# Mutating a nanobody against a carrier domain-containing protein from Myxococcota

Target sequence: MALPTLTKESLIEQLEVHARDDLGDIDEDTELFSSGLIDSFAMVELLVFLERHTGTKLGPEDIDLDNLDTIGRILKFVDSRKRR

Starting nanobody, numbered sequentially along the chain: QVQLQESGGGLVQAGGSLRLSCTTSGFTSDFLIMSWFRQAPGEEREFVGEIFVYLGIARYADSVKGRFTISRDNAKNTFYLQMNSLKTEDTAVYYCARISRDTPGGRGDYASLPWGQGTQVTVSS

Here is the predicted structure of the unmutated complex.
């Protein structure tokens, strides 16, 4: 089965699974982890989610704010890691 | 197999300071969060603080914010808990734990972590 296309909406939904609060009015440039909007456990769950979606393991070189700290960066990072 | 060892505990007067260490006996690239917990006699184990290993970002329980600081030694796989302005209520056995990709989700599933022996901290008034 093909994996669902990853979207802004599906990322927000995933992030809200572990958030205590609604993420509110965020856009693709809103800083997530560095601003404190999501915590480190939410980041771990995000990493697991992304590994399942891309079919790859994420290492220390992948786990940085340039790849993961906004929805826009996450979407770009995932697109670069898809097989095919 | 990774094992964690806590050390640095002891007896200290209220208002004093103490630094605990958490040292791995084997390296793993697989853990994402290093957490500190504590347990007083007759109490449940409680969260103290955590660090997201690759980002170096730390978070703390409200009861210890401003008094405790988590850090790591970049040259060693050793993490520290610096405890300042200690209070008698900080008396407990302190444990460190590793959280990896295969750890059940959220802070609520800490009971399944492979806990070590801990290190005793006793704060006298």
């Amino acid at each position: 089965m093909a994996l669902p296309t990853l979207t802004k909406e599906s990322l927000i939904e995933q992030l809200e699974v572990h958030a205590r609060d609604d993420l509110g009015d965020i856009d693709e440039d809103t800083e997530l982890f560095s601003s404190g909007l999501i915590d480190s456990f939410a980041m771990v769950e995000l990493l697991v989610f992304l590994e399942r979606h891309t079919g790859t393991k994420l290492g220390p070189e992948d786990i940085d704010l340039d790849n993961l700290d906004t929805i826009g960066r996450i979407l770009k990072f995932v697109d670069s890691r898809k097989r095919r | 197999q990774v094992q964690l060892q806590e050390s640095g505990g002891g007896l200290v007067q209220a208002g004093g300071s103490l630094r605990l260490s958490c040292t791995t006996s084997g390296f793993t690239s697989d853990f994402l969060i290093m957490s500190w917990f504590r347990q007083a006699p007759g109490e449940e184990r409680e969260f103290v603080g955590e660090i997201f290993v690759y980002l170096g970002i730390a978070r703390y329980a409200d009861s210890v914010k401003g008094r405790f600081t988590i850090s790591r030694d970049n040259a060693k796989n050793t993490f520290y808990l610096q405890m300042n302005s200690l209070k008698t209520e900080d008396t407990a056995v302190y444990y460190c734990a590793r959280i990896s990709r295969d750890t059940p989700g959220g802070r609520g599933d800490y009971a399944s972590l492979p806990w070590g022996q801990g290190t005793q901290v006793t704060v006298s008034s």

All structures and outcomes here were computational predictions, not laboratory measurements.

## 1. Positions 101 and 107

Mutating nanobody arginine 101 to histidine and arginine 107 to lysine lowered predicted affinity, so the starting design remained the current lead. Arg101 had formed a salt bridge with target Glu51, and Arg107 another with target Asp39. The variant could not be placed reliably, but short, mostly neutral histidine was probably a poor partner for glutamate.

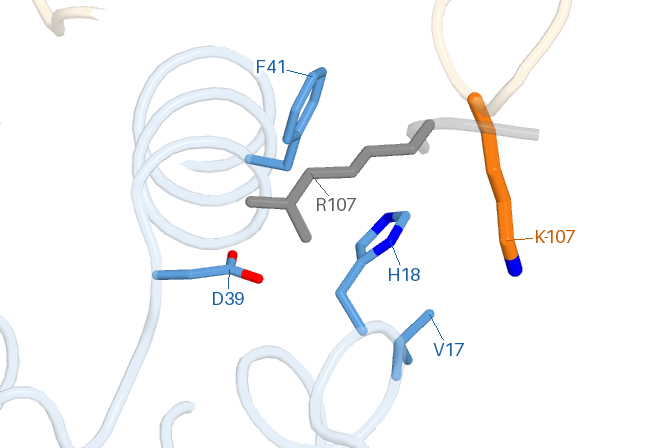
Arginine 107 to lysine, overlaid on the earlier pose, with the old side chain gray, the new orange, and target His18, Asp39 and Phe41 blue. Each close-up shows one of several predicted models, with close polar atoms joined by dashes; the description keeps to bonds found in a majority of the models.

## 2. Positions 33 and 101

With isoleucine 33 to methionine and arginine 101 to lysine, predicted affinity held about level, and neither mutation was kept. Met33 still touched target Ser40. Lys101, long and positive like arginine, preserved the bridge to target Glu51 and a hydrogen bond to the target Leu58 backbone.

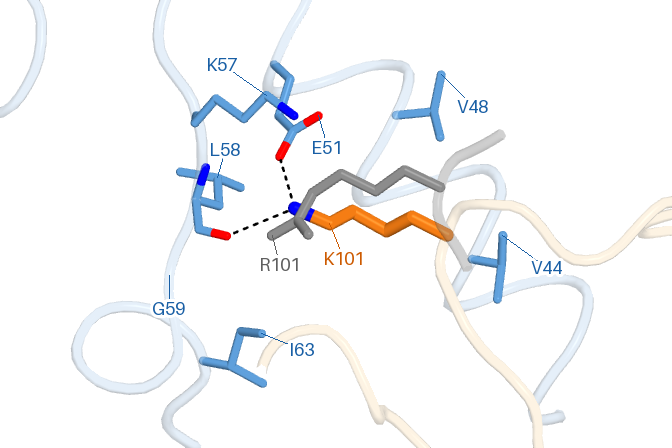
Arginine 101 to lysine beside target Glu51, Lys57 and Leu58.

## 3. Positions 33 and 99

Isoleucine 33 to valine and isoleucine 99 to leucine raised predicted affinity, and this variant became the current lead. Val33 stayed against target Ser40, while Leu99 reached that residue as well as target Phe41. Nanobody Gly105 gained a backbone hydrogen bond to target Glu45. These gains may have outweighed the loss of nanobody Arg107's salt bridge and packing.

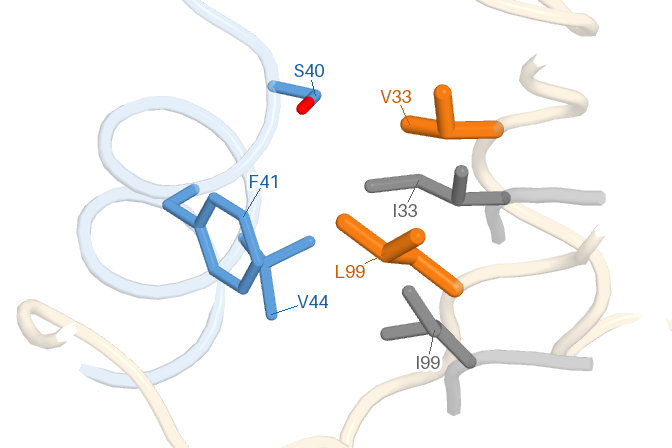
Isoleucine 99 to leucine and isoleucine 33 to valine near target Ser40, Phe41 and Val44.

## 4. Positions 57 and 104

After isoleucine 57 to valine and proline 104 to alanine, predicted affinity rose sharply, and both were carried forward. Val57 kept target Phe33 but gave up Ser34 and Leu65. Whereas Pro104 had only grazed the target, Ala104 settled against its Val48, and nanobody Thr103 met target Phe41. Removing the rigid proline may have let this loop, CDR3, fit more closely.

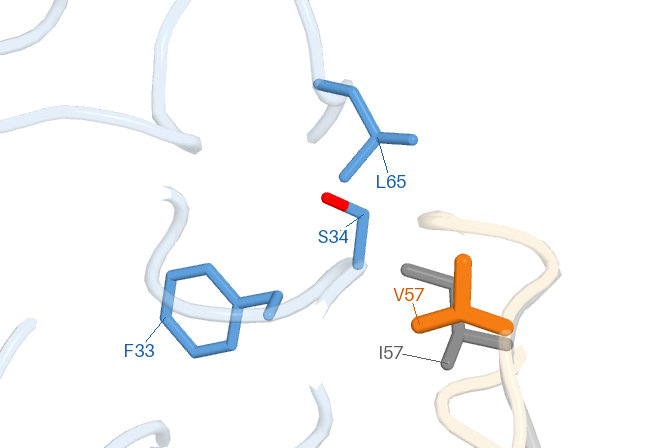
Isoleucine 57 to valine with target Phe33, Ser34 and Leu65.

## 5. Positions 52 and 99

Phenylalanine 52 to valine and leucine 99 to valine caused a steep fall in predicted affinity. Phe52 had covered target Phe33, Asp39, Ser40 and Met43, and Leu99 had lain against target Ser40 and Phe41. No dependable pose emerged; valine was perhaps too short at one or both sites.

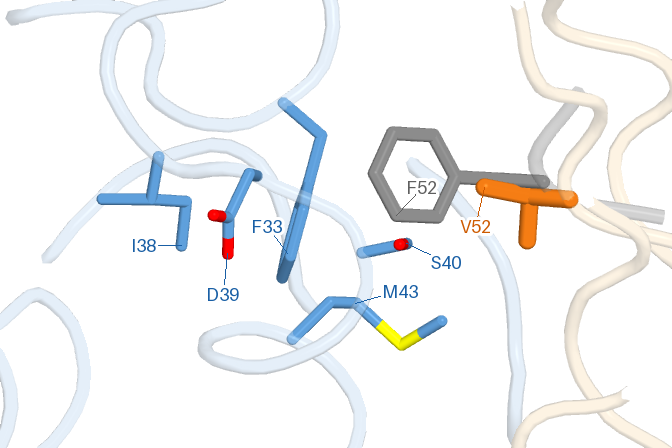
Phenylalanine 52 to valine near target Phe33, Ser40 and Met43.

## 6. Positions 57 and 100

With valine 57 to methionine and serine 100 to phenylalanine, predicted affinity fell sharply. Met57 added contact with target Ser34, but Phe100, like serine, merely brushed target Val44. Nanobody Glu50 lost its packing and backbone hydrogen bond with target Ser40, suggesting that the added bulk disturbed the fit.

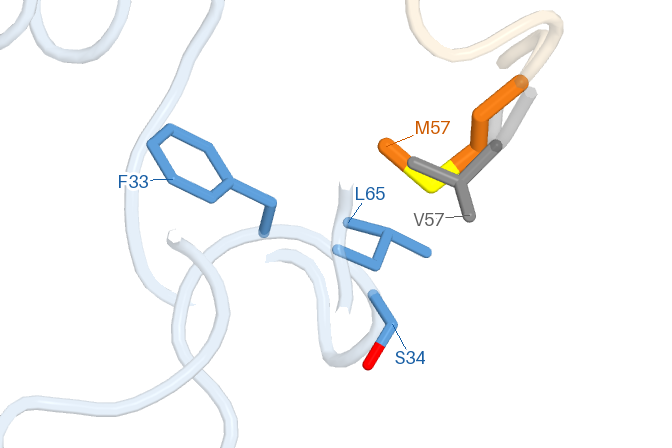
Valine 57 to methionine beside target Phe33, Ser34 and Leu65.

## 7. Positions 52 and 55

Changing phenylalanine 52 to histidine and leucine 55 to proline greatly lowered predicted affinity and left the pose uncertain. Both original residues had touched target Phe33 and Met43, with Leu55 extending to target Ile63, Asp64 and Leu65. Polar histidine may have suited this largely hydrophobic patch poorly, and proline may have distorted the CDR2 loop.

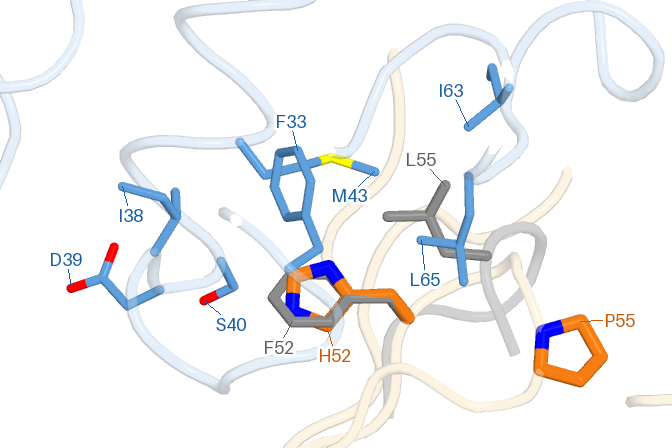
Phenylalanine 52 to histidine and leucine 55 to proline, overlaid on the earlier pose near target Phe33, Met43 and Ile63.

## 8. Positions 99 and 110

Leucine 99 to phenylalanine and tyrosine 110 to tryptophan left predicted affinity essentially unchanged and were not retained. Phe99 met target Ser40 and Phe41 as leucine had, suggesting room for a larger hydrophobic group. Trp110 stayed against target Arg20 and Phe41 but lacked tyrosine's hydrogen bond to Arg20.

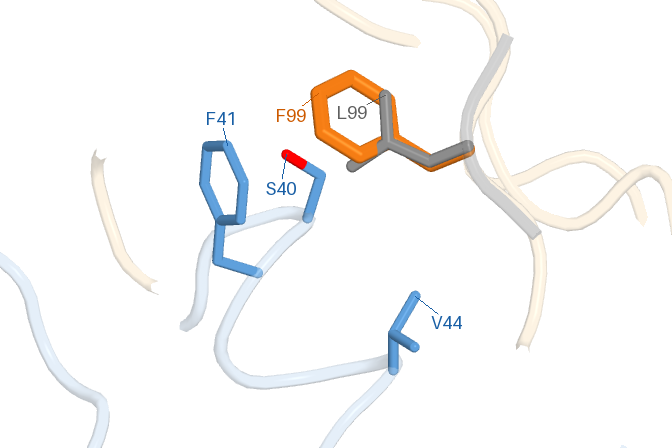
Leucine 99 to phenylalanine with target Ser40, Phe41 and Val44.

## 9. Positions 55 and 101

Leucine 55 to tyrosine and arginine 101 to methionine sent predicted affinity far down. The nanobody shifted, bringing Tyr55 to target Glu51 and Leu58, formerly Arg101's partners, and Met101 to target Phe41 and Glu45. Methionine could form no salt bridge, so an anchor for the original pose had plausibly been lost.

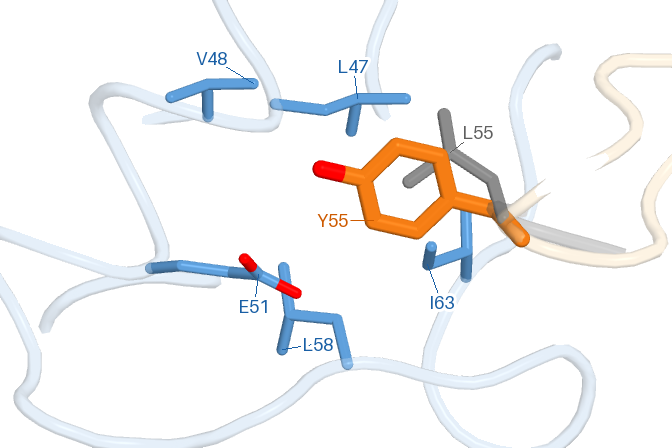
Leucine 55 to tyrosine near target Leu47, Glu51 and Leu58, with the old nanobody overlaid on the new pose.

## 10. Positions 50 and 52

Following glutamate 50 to asparagine and phenylalanine 52 to glutamine, predicted affinity dropped steeply. Asn50 still hydrogen-bonded to target Ser40, though no longer to its backbone, and Gln52 touched only target Met43. Shorter reach at 50 and greater polarity at 52 could each have contributed.

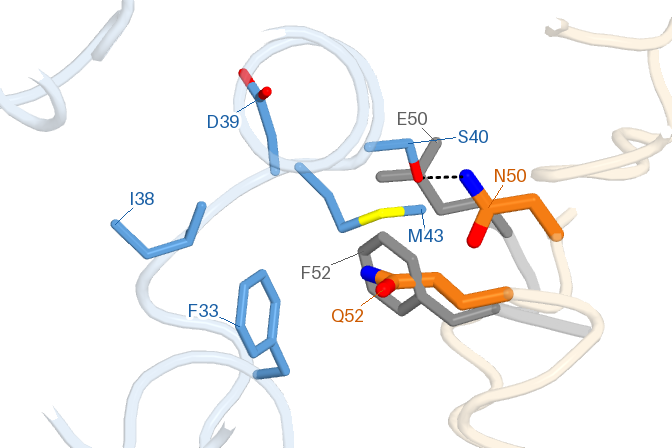
Phenylalanine 52 to glutamine and glutamate 50 to asparagine near target Phe33, Ser40 and Met43.

## 11. Positions 52 and 112

With phenylalanine 52 to leucine and serine 112 to tyrosine, predicted affinity rose, making this variant the current lead. Leu52 preserved packing with target Phe33, Ser40 and Met43, apparently offering reach that valine lacked without the polarity of histidine or glutamine. Tyr112 met target Phe41, whereas serine had made no lasting contact. Either mutation could have supplied the gain.

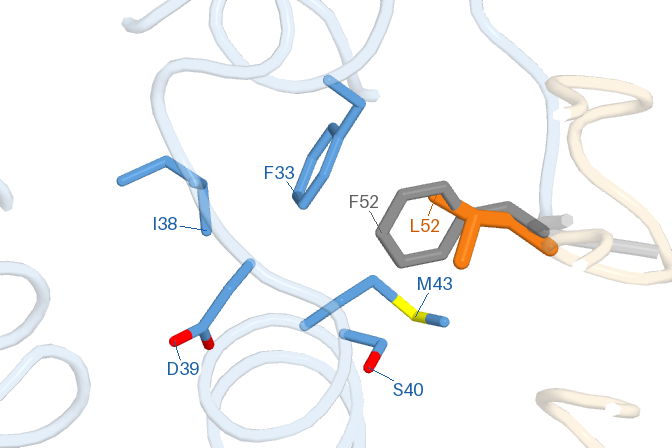
Phenylalanine 52 to leucine beside target Phe33, Ser40 and Met43.

## 12. Positions 30 and 50

Aspartate 30 to threonine and glutamate 50 to glutamine produced a large fall in predicted affinity. Asp30 had only skimmed target Lys57, while Glu50 had hydrogen-bonded to target Ser40. Both mutations removed a negative charge, but without a reliable pose the cause stayed unclear.

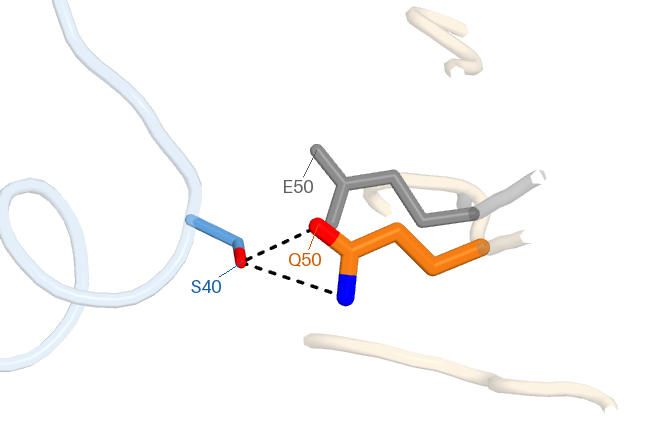
Glutamate 50 to glutamine beside target Ser40.

## 13. Positions 54 and 59

Mutating tyrosine 54 to valine and arginine 59 to glutamate sharply reduced predicted affinity, with no convincing pose. Tyr54 had rested on target Pro60 and Ile63, which valine might not reach. Arg59 had hydrogen-bonded to the target backbone at Phe33 and Ile38, a donor role that charged glutamate could not fill.

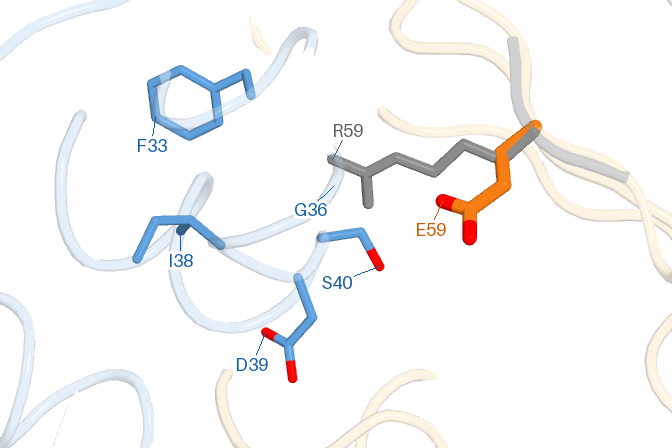
Arginine 59 to glutamate, overlaid on the earlier pose near target Phe33, Ile38 and Asp39.

## 14. Positions 103 and 104

After threonine 103 to valine and alanine 104 to tyrosine, predicted affinity fell steeply. Position 103 remained at the edge of target Val44. Ala104 had nestled against target Glu45 and Val48, but Tyr104 found no stable contact, perhaps because its ring did not fit there.

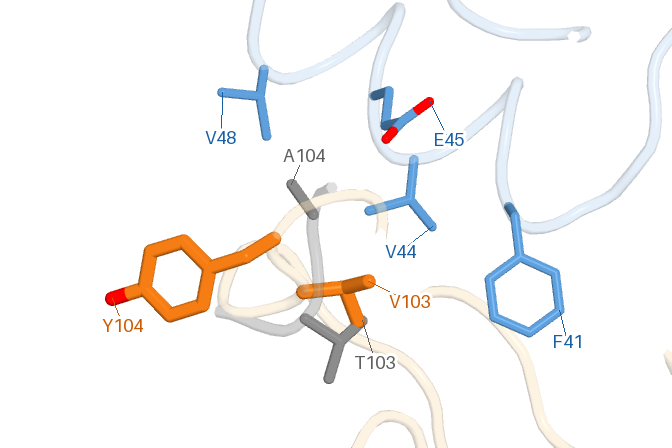
Alanine 104 to tyrosine and threonine 103 to valine near target Val44, Glu45 and Val48.

## 15. Positions 50 and 104

Pairing glutamate 50 to glutamine with alanine 104 to methionine lowered predicted affinity greatly, and the complex could not be modelled with confidence. Glutamine may have been a poorer hydrogen-bond acceptor for target Ser40, or methionine may have crowded target Glu45 and Val48.

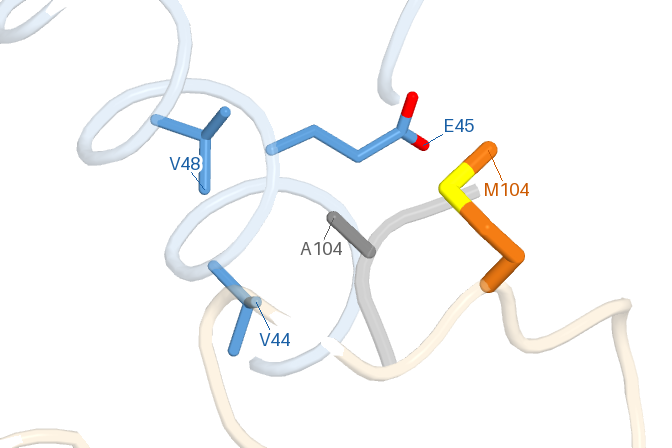
Alanine 104 to methionine, overlaid on the earlier pose near target Val44, Glu45 and Val48.

## 16. Positions 101 and 104

Arginine 101 to asparagine and alanine 104 to tyrosine brought a sharp drop in predicted affinity. No trustworthy pose was found. Short, neutral asparagine could not replace the salt bridge to target Glu51, but Tyr104 had also appeared in variant 14, so either mutation could have been responsible.

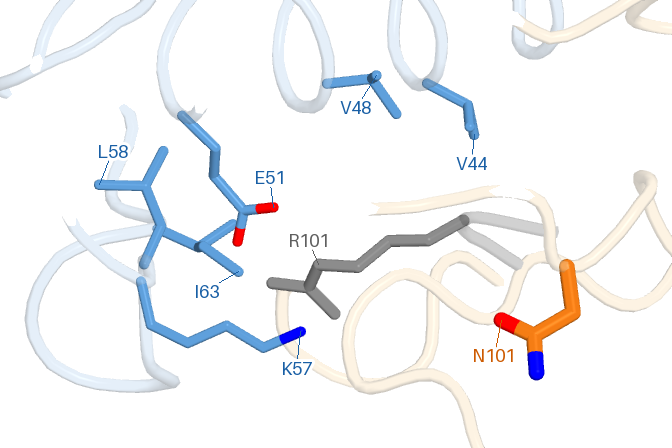
Arginine 101 to asparagine with target Val48, Glu51 and Leu58.

## 17. Positions 57 and 59

With valine 57 to phenylalanine and arginine 59 to tyrosine, predicted affinity fell a long way. Phe57 added contact with target Ser34, while Tyr59 kept the hydrogen bond to the target backbone at Phe33 but not Ile38. Nanobody Gly105 and Arg107 lost hydrogen bonds to target Arg20 and His18 respectively, suggesting that the disturbance spread to CDR3.

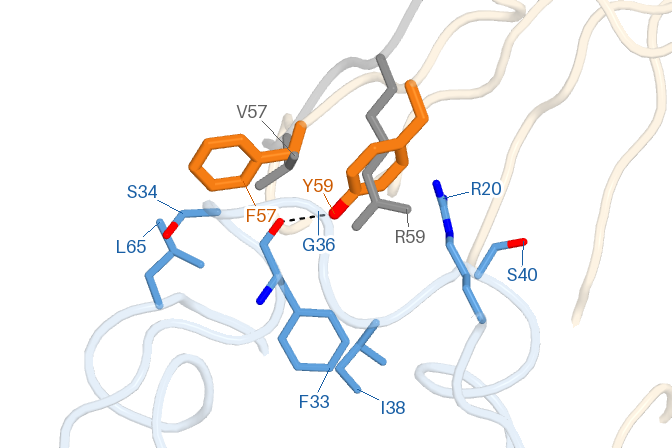
Arginine 59 to tyrosine and valine 57 to phenylalanine near target Phe33, Ser34 and Ile38.

## 18. Positions 104 and 105

Alanine 104 to arginine and glycine 105 to tyrosine lowered predicted affinity. Neither new residue engaged the target steadily, so the packing against its Glu45 and Val48 and the hydrogen bond to its Arg20 disappeared. This stretch of the nanobody seemed better served by small residues.

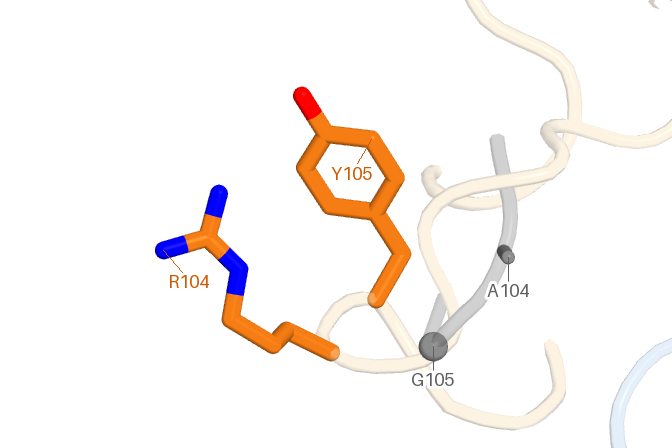
Alanine 104 to arginine and glycine 105 to tyrosine, with the old nanobody overlaid on the new pose and no target residue close enough to draw.

## The final design and the target's preferences

Variant 11 was the best overall, with a confidently modelled interface and predicted affinity far above the start. It carried the new residues Val33, Leu52, Val57, Leu99, Ala104 and Tyr112.

Final sequence: QVQLQESGGGLVQAGGSLRLSCTTSGFTSDFLVMSWFRQAPGEEREFVGEILVYLGVARYADSVKGRFTISRDNAKNTFYLQMNSLKTEDTAVYYCARLSRDTAGGRGDYAYLPWGQGTQVTVSS

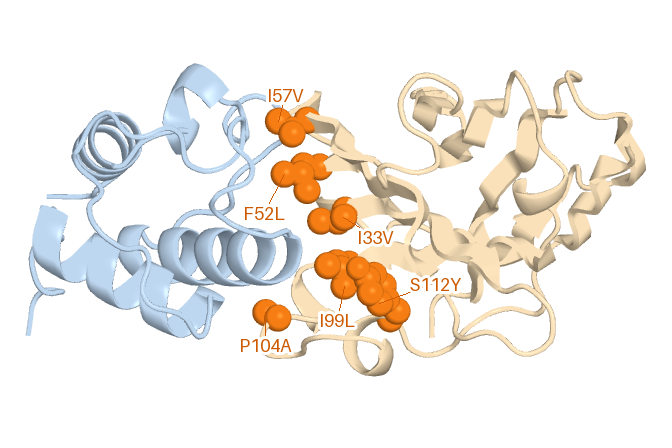
The final complex, with the target pale blue, the nanobody pale orange and side chains that differ from the start as orange spheres.

Because mutations came in pairs, preferences at single positions remained inferences. The predictions favored hydrophobic cover from nanobody Leu52, Tyr54, Leu55 and a compact Val57 over target Phe33, Met43, Pro60, Ile63 and Leu65. Against target Phe41, they favored leucine or phenylalanine at nanobody position 99, and possibly tyrosine at 112.

The favored polar anchors were nanobody Glu50 at target Ser40, Arg59 as a donor to the target backbone, and a long positive side chain at 101 facing target Glu51. The predictions argued against short or polar residues at 52, proline or tyrosine at 55, bulk at 57, 104 or 105, and loss of the original charge at 50, 59 or 101.